# A minibinder against a HigA family antidote protein

The starting design was a helical minibinder of 91 residues, set against the HigA family addiction module antidote protein of an unclassified Methylobacterium.

Target sequence: MSGDPLLSGLAPMHPGEWLREMILPAIGLAKAEIARRLGVSRQTLYDLIAERQPVTPAMALRLGKLFGNEAEFWLDLQQAYDLRLLEAQMAEELAGIVTLKAA

Starting design: MSESESSSEDEEELVQEIIDLMEELVELNEELEKALSSSSDDEDEDEEIEQLRRMSFALLSQAESLLFRMDPPDRPVLLRLFYYYFKARRR

Modelled complex:
């Protein structure tokens, strides 16, 4: 059950962190070879694993095809990361929006 | 209509399956690190390393697939927890 406050307080990770820290070490291929198989430039891959750029839908499709997971896996990670970051950045702005209530 | 009680028990089973896969992954990573730290040039060691990498990747893929069966708000949080658990055990 995900009702534990400690569990709900953990930051979601950038998809580049998961790729860099969990997937690439399990595969053992050089980053240049991964970029070649993905059909992207080495710089594009480096920017992703350094968390300098987001996973786009096009990149999510490439990653899903190469690694055999769902493109939505990558997009869900990116969305959770973006939402968590923006919620912190937009806290006062969002506090000014009043939720509509049902009658 | 909403039958949340049954859904909650199903998610507990999924979390346990993911935890079990994570424990297997930690064990495989320990074996992989031992094989990689060997000074042997034996080709049987190279085949073992490749097999351990394939098994590790397969377990990661299975965990990712099970996470997609979780409710969407829980997926990124659980992935981060399992990542931290895995990194802590590697140290």
């Amino acid at each position: 059950m995900s009702g534990d406050p400690l569990l709900s307080g953990l930051a979601p990770m950038h998809p580049g962190e998961w790729l860099r820290e969990m997937i690439l070490p399990a595969i053992g291929l050089a980053k240049a070879e991964i970029a070649r198989r993905l059909g992207v430039s080495r710089q594009t891959l480096y920017d992703l694993i350094a968390e300098r750029q987001p996973v786009t839908p096009a990149m999510a499709l490439r990653l899903g095809k190469l690694f055999g997971n769902e493109a939505e896996f990558w997009l869900d990670l990116q969305q959770a990361y973006d939402l968590r970051l923006l919620e912190a950045q937009m806290a006062e702005e969002l506090a000014g929006i009043v939720t509509l209530k049902a009658a | 209509m909403s039958e949340s009680e049954s859904s909650s028990e199903d998610e507990e089973e999924l979390v346990q399956e993911i935890i079990d896969l994570m424990e297997e992954l930690v064990e495989l990573n320990e074996e992989l690190e031992k094989a990689l730290s060997s000074s042997s040039d034996d080709e049987d060691e190279d085949e073992e390393i490749e097999q351990l990498r394939r098994m590790s990747f397969a377990l990661l893929s299975q965990a990712e697939s099970l996470l997609f069966r979780m409710d969407p708000p829980d997926r990124p949080v659980l992935l981060r927890l399992f990542y931290y658990y895995f990194k802590a055990r590697r140290r």

Binder helix 2 laid F57 and L60 on a hydrophobic patch including target W18, M22, I23 and I27, while its E64 hydrogen-bonded to target W18 and N69. On helix 3, L79 also met target W18, R80 lay along the target's L10–M13 loop, and Y83 reached the acidic target residues E17 and E21.

All structures and binding effects here, however plausible, were computed rather than measured. Each candidate was built on and compared with the best design so far, called the reference.

## The hydrophobic patch and the neighbouring loop

The predicted verdict on F57M+R80I was a greatly impaired binder. No reliable pose emerged. Binder F57 had covered target I27 and F67, and R80 had hydrogen-bonded to the backbone of target A11, which an isoleucine side chain cannot do. Either loss could have been responsible.

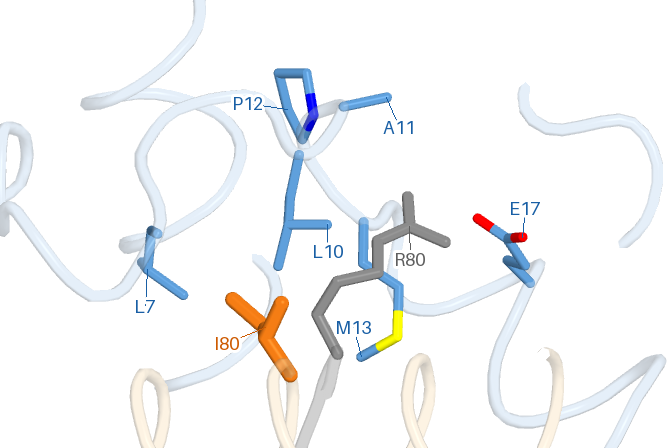
R80I near target L10, A11, P12 and M13, with the old side chain gray, the new one orange and target residues blue. These views use one predicted model apiece and draw its polar contacts as dashes; the discussion ignores those that don't recur across predictions.

V77F+L79A left predicted binding about flat, and the reference stayed. Binder F77 reached beyond target L7 to M1, L10 and P12, while A79 kept target W18 but lost F73 and L77. Binder Y83 also lost its hydrogen bond to target E17. Gains and losses may have cancelled.

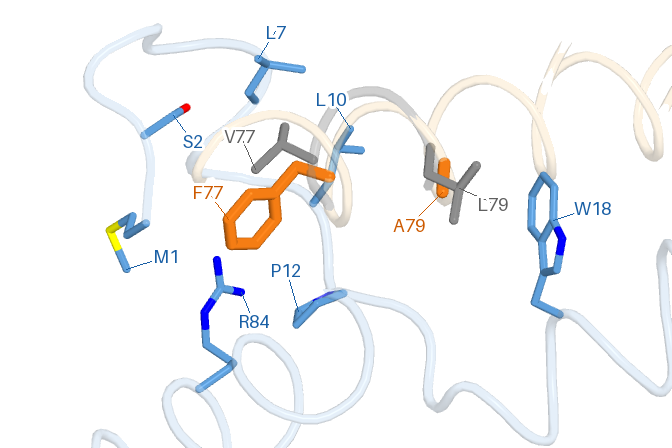
L79A and V77F with target M1, L7, L10, P12 and W18.

Against the reference, E64M+Y83K+F86L was predicted to bind more weakly. Binder M64 gave up the hydrogen bonds to target W18 and N69, K83 formed a salt bridge with target E17 but covered less surface, and position 86 moved from target M22 to E21. The pose shifted too, obscuring the cause.

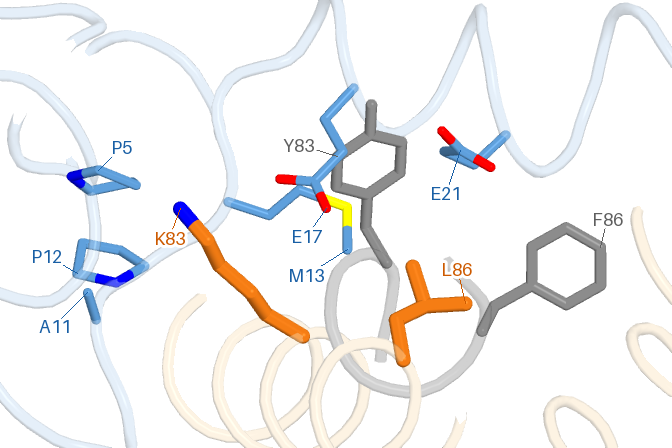
Y83K and F86L near target M13, E17 and E21, with the old binder laid onto the new pose.

F57Q+L60R+L79F+F86W was modelled as a much poorer binder. It could not be placed with confidence. Polar side chains at binder 57 and 60 probably suited the hydrophobic patch badly, and the larger rings at 79 and 86 may have crowded it.

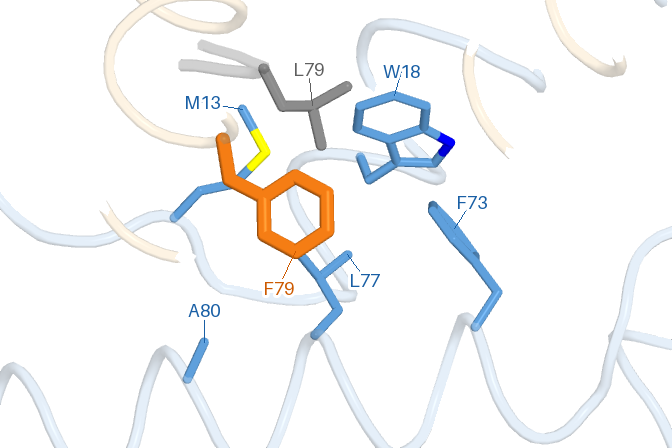
L79F among target M13, W18, F73 and L77.

With S56M+L78M+R80Y+F82M, predicted binding went up, and this candidate became the reference. Binder Y80 added packing against target P12 and hydrogen-bonded to the backbone of M13 in place of A11, while M82 newly reached target W18. These seemed the likelier contributors, since M56 only grazed target A26 and M78 made no lasting contact.

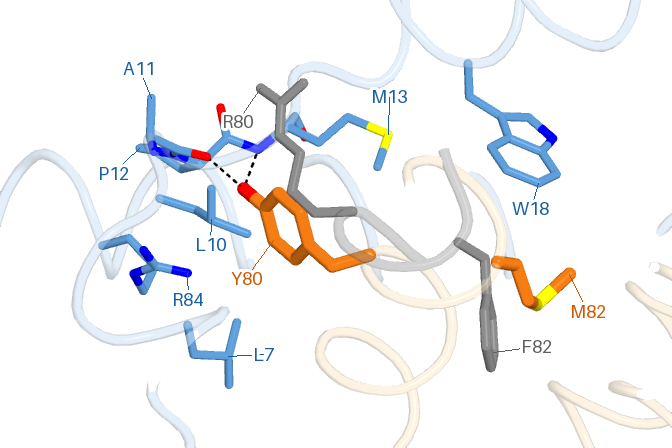
R80Y and F82M with target L10, A11, P12, M13 and W18.

## Along helix 2 and its margins

L60I+F68S was predicted to bind more tightly than the reference and replaced it. Binder I60 kept only target M22, S68 let go of target E70 and E72, and E64 gained packing against target N69. With contacts mostly lost, the improvement had no clear structural explanation.

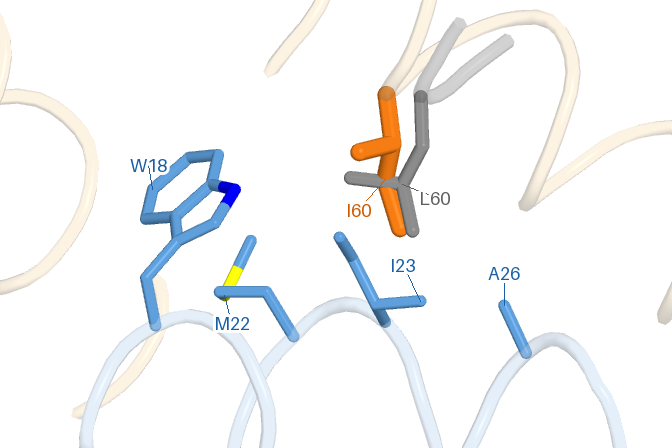
L60I beside target W18, M22, I23 and A26.

The computed verdict on R53H+P73A+V77Y was an improved binder, and all three substitutions were carried forward. Binder H53 hydrogen-bonded to the backbone of target A26 instead of P25 and added packing on I27, suggesting that the compact ring suited this helix end. A73 stayed clear of the target, and Y77 only brushed target L10. Elsewhere, binder M56 settled against target A26, and F86 against target P25.

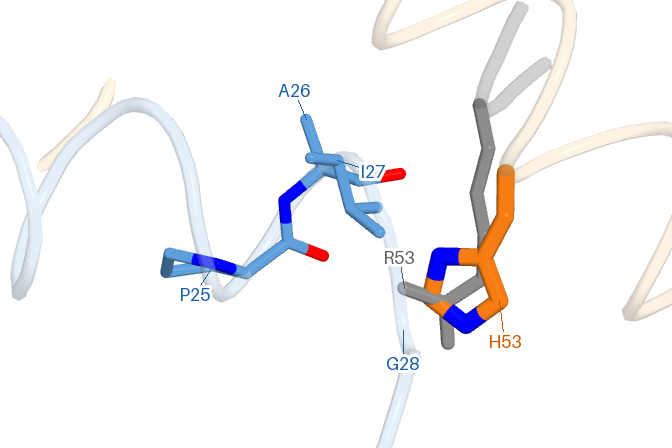
R53H beside target P25, A26, I27 and G28.

## The acidic edge and the polar contacts

E64M+Y83K brought predicted binding down. Binder M64 added contact with target I23 but could not hydrogen-bond to W18 and N69 as glutamate had. K83 formed a salt bridge with target E17 and lost target M22, while binder Y80 came away from target M13. Neither substitution could be blamed alone.

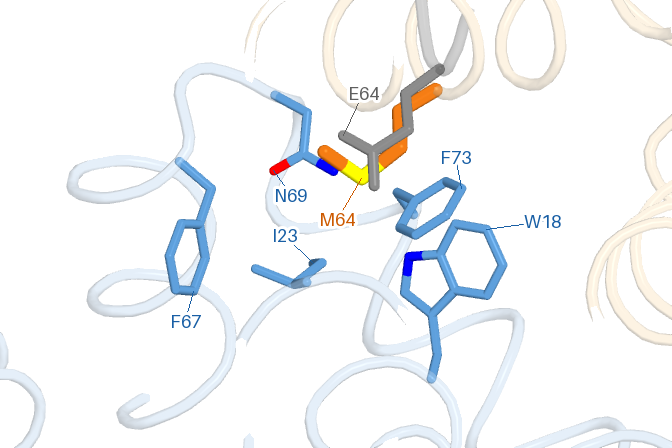
E64M among target W18, I23, N69 and F73.

P76N+Y83K was expected to bind more tightly and became the reference. Where proline had made no stable contact, binder N76 hydrogen-bonded to the backbone of target L10, A11 and M13 and lay against P12. An amide can both donate and accept hydrogen bonds, which suits an exposed loop. K83 again paired with target E17. Since Y83K had also appeared in weaker candidates, N76 was the likelier source of the gain, though it was not tested alone.

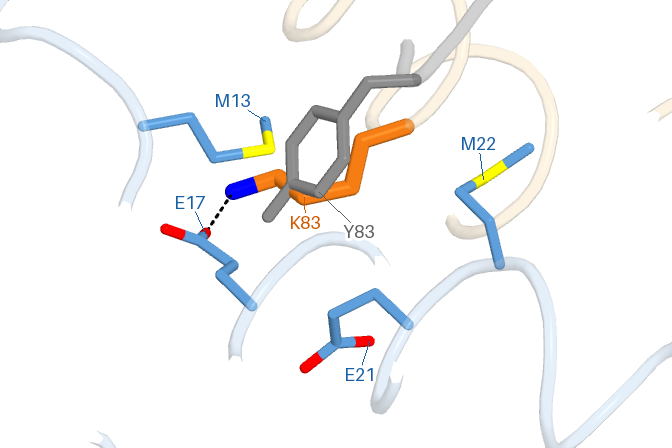
Y83K facing target M13, E17, E21 and M22.

H53R+I60M+Y77F+R90I came out as an impaired binder in the prediction. Binder R53 lacked histidine's hydrogen bond to target A26, and I90 lost arginine's salt bridge and backbone hydrogen bond to target E21. M60 traded target I23 for W18, and F77 lost target L7. The missing polar contacts were a plausible cause.

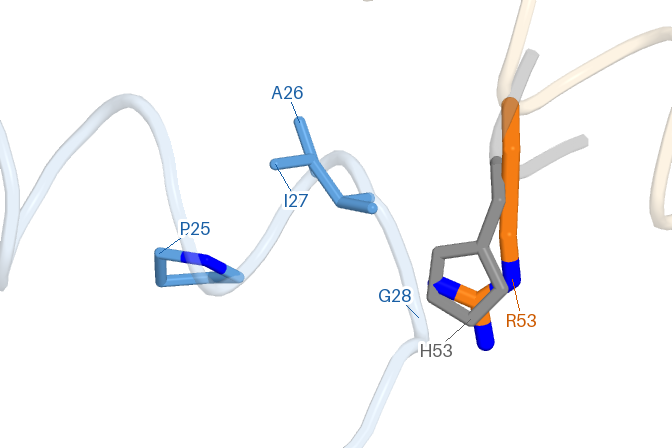
H53R near target P25, A26, I27 and G28.

E64M+L81Y held predicted binding roughly level and was not kept. Binder M64 again exchanged its hydrogen bonds for packing on target I23, while position 81 stayed off the target before and after. The glutamate's hydrogen bonds therefore seemed replaceable, at least in this background.

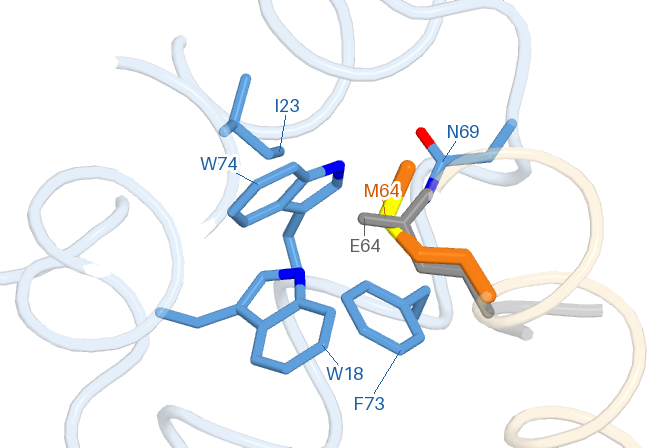
E64M with target W18, I23, N69, F73 and W74.

Compared with the reference, N76I+K83R was predicted to bind more weakly. Binder I76 still touched target P12 but had no amide to bond with the loop backbone. R83 kept the salt bridge to target E17 yet lost packing on M13 and E21. Preserving the charge was apparently not enough to offset these losses.

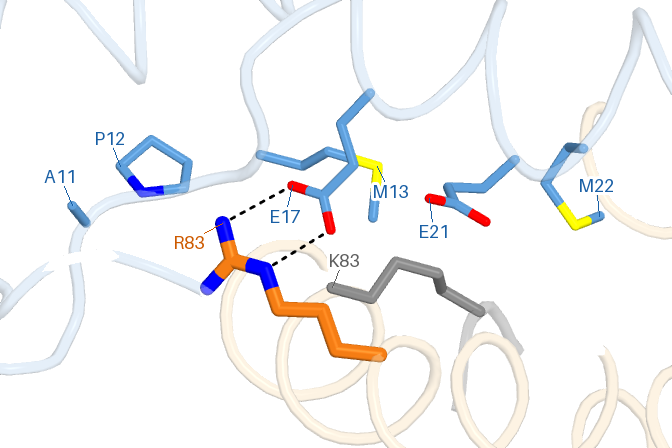
K83R near target M13, E17, E21 and M22.

## The helix 3 face and its neighbours on helix 2

For S6I+R75Q+L79A, the modelled verdict was a severely impaired binder. Binder Q75 lost the salt bridge to target D76, both it and A79 lost target L77, and position 6 remained outside the interface. L79A had been tolerated alongside V77F, so suspicion fell on R75Q, although F77 might have masked alanine's cost earlier.

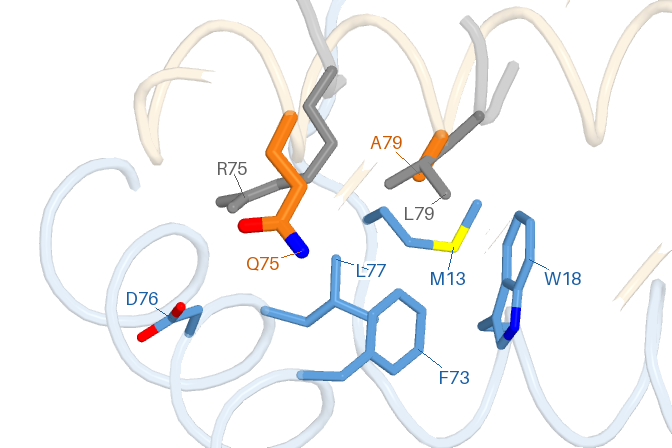
L79A and R75Q with target M13, W18, F73, D76 and L77.

N76V+F86L lowered predicted binding. Binder V76 lost the hydrogen bonds to the target loop and touched target M1 instead, while L86 kept target M22 but not P25. As with isoleucine, a nonpolar side chain at 76 appeared to be a poor stand-in for the amide.

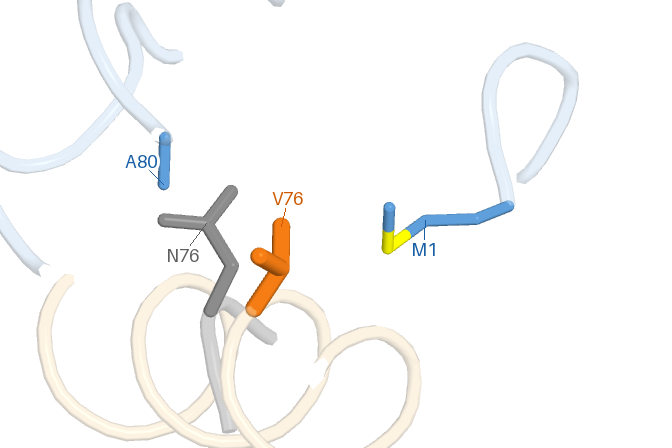
N76V with target M1 and A80, the old binder laid onto the new pose.

S61Y+M78R+K83E+R90H was predicted to bind far more weakly than the reference. Binder E83 and H90 lost the salt bridges to target E17 and E21, and the pose shifted. A carboxylate facing that acidic edge was probably repelled. Y61 picked up target G68, and R78 found no consistent partner.

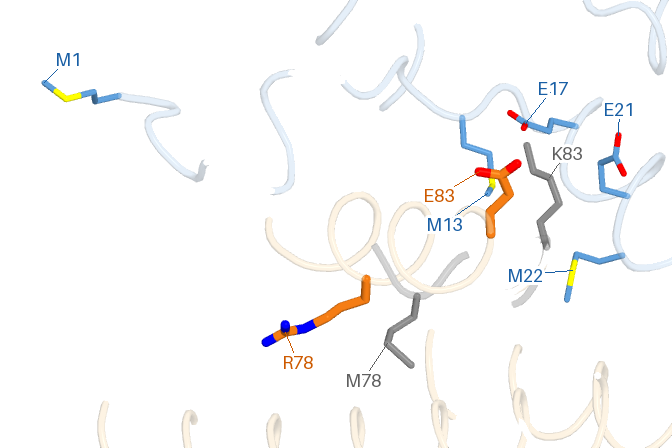
K83E and M78R with target M1, M13, E17, E21 and M22.

The prediction for M56I+D74I+Y80Q+K83N was a poorer binder. Binder Q80 kept a hydrogen bond to the backbone of target A11 but lost L10. N83 reduced the salt bridge with target E17 to a hydrogen bond, and binder K87 lost its pairing with target E21. Contacts at 56 and 74 were unchanged, pointing to the lost ring or charge.

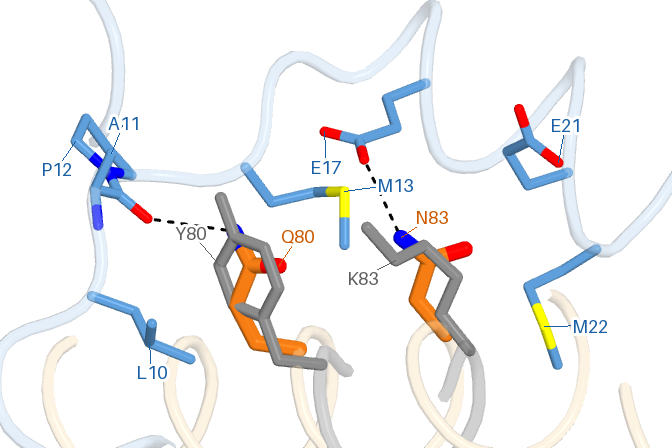
K83N and Y80Q near target L10, A11, M13, E17 and E21.

With H53V+L67Y, predicted binding fell steeply. Binder V53 lost histidine's hold on target A26, I27 and G28, and position 67 moved from target W18 to F73 and L77. Binder R75 also lost target D76 and L77, perhaps displaced by the tyrosine. Either substitution could have done the damage.

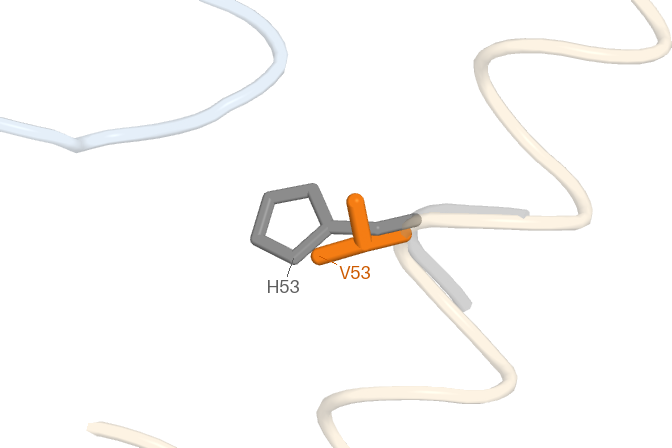
H53V with the old binder laid onto the new pose and no target residue near enough to draw.

## The whole interface

The best design was the P76N+Y83K candidate, predicted to bind far better than the start and in a confidently modelled pose. In all, it carried R53H+S56M+L60I+F68S+P73A+P76N+V77Y+L78M+R80Y+F82M+Y83K.

Final sequence: MSESESSSEDEEELVQEIIDLMEELVELNEELEKALSSSSDDEDEDEEIEQLHRMMFALISQAESLLSRMDPADRNYMLYLMKYYFKARRR

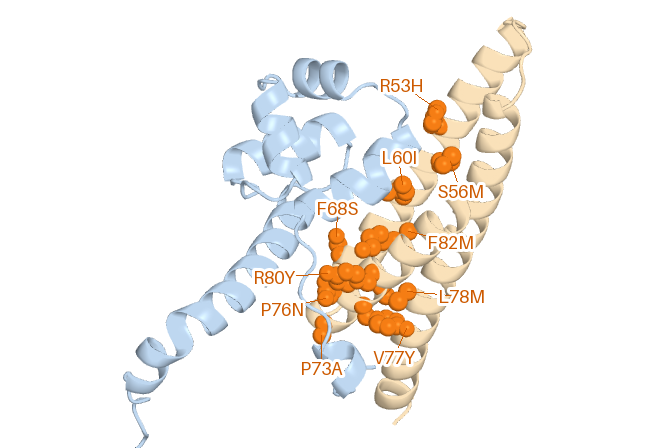
The final complex, with the target pale blue, the binder pale orange and side chains that differ from the start as orange spheres.

Because substitutions always came in groups, the preferences at single positions remained inferences. The predictions favored a nonpolar centre, with binder F57, I60, L67, L79, M82 and F86 covering the patch around target W18, M22 and I27. Around it they favored side chains able to hydrogen-bond to the target backbone: histidine at binder 53 for target A26, and asparagine at 76 and tyrosine at 80 for the target's L10–M13 loop. They also favored positive charges opposite the target's acids, with binder R75 at target D76, K83 at target E17, and K87 and R90 at target E21, although lysine at 83 entered an improved design only alongside N76.

Binder 64 and 81 appeared more permissive, and 68 did not need its ring. The predictions disfavored candidates with aliphatic side chains at 53, 76, 80 or 90, polar ones at 57 and 60, no positive charge at 75, or an acid at 83.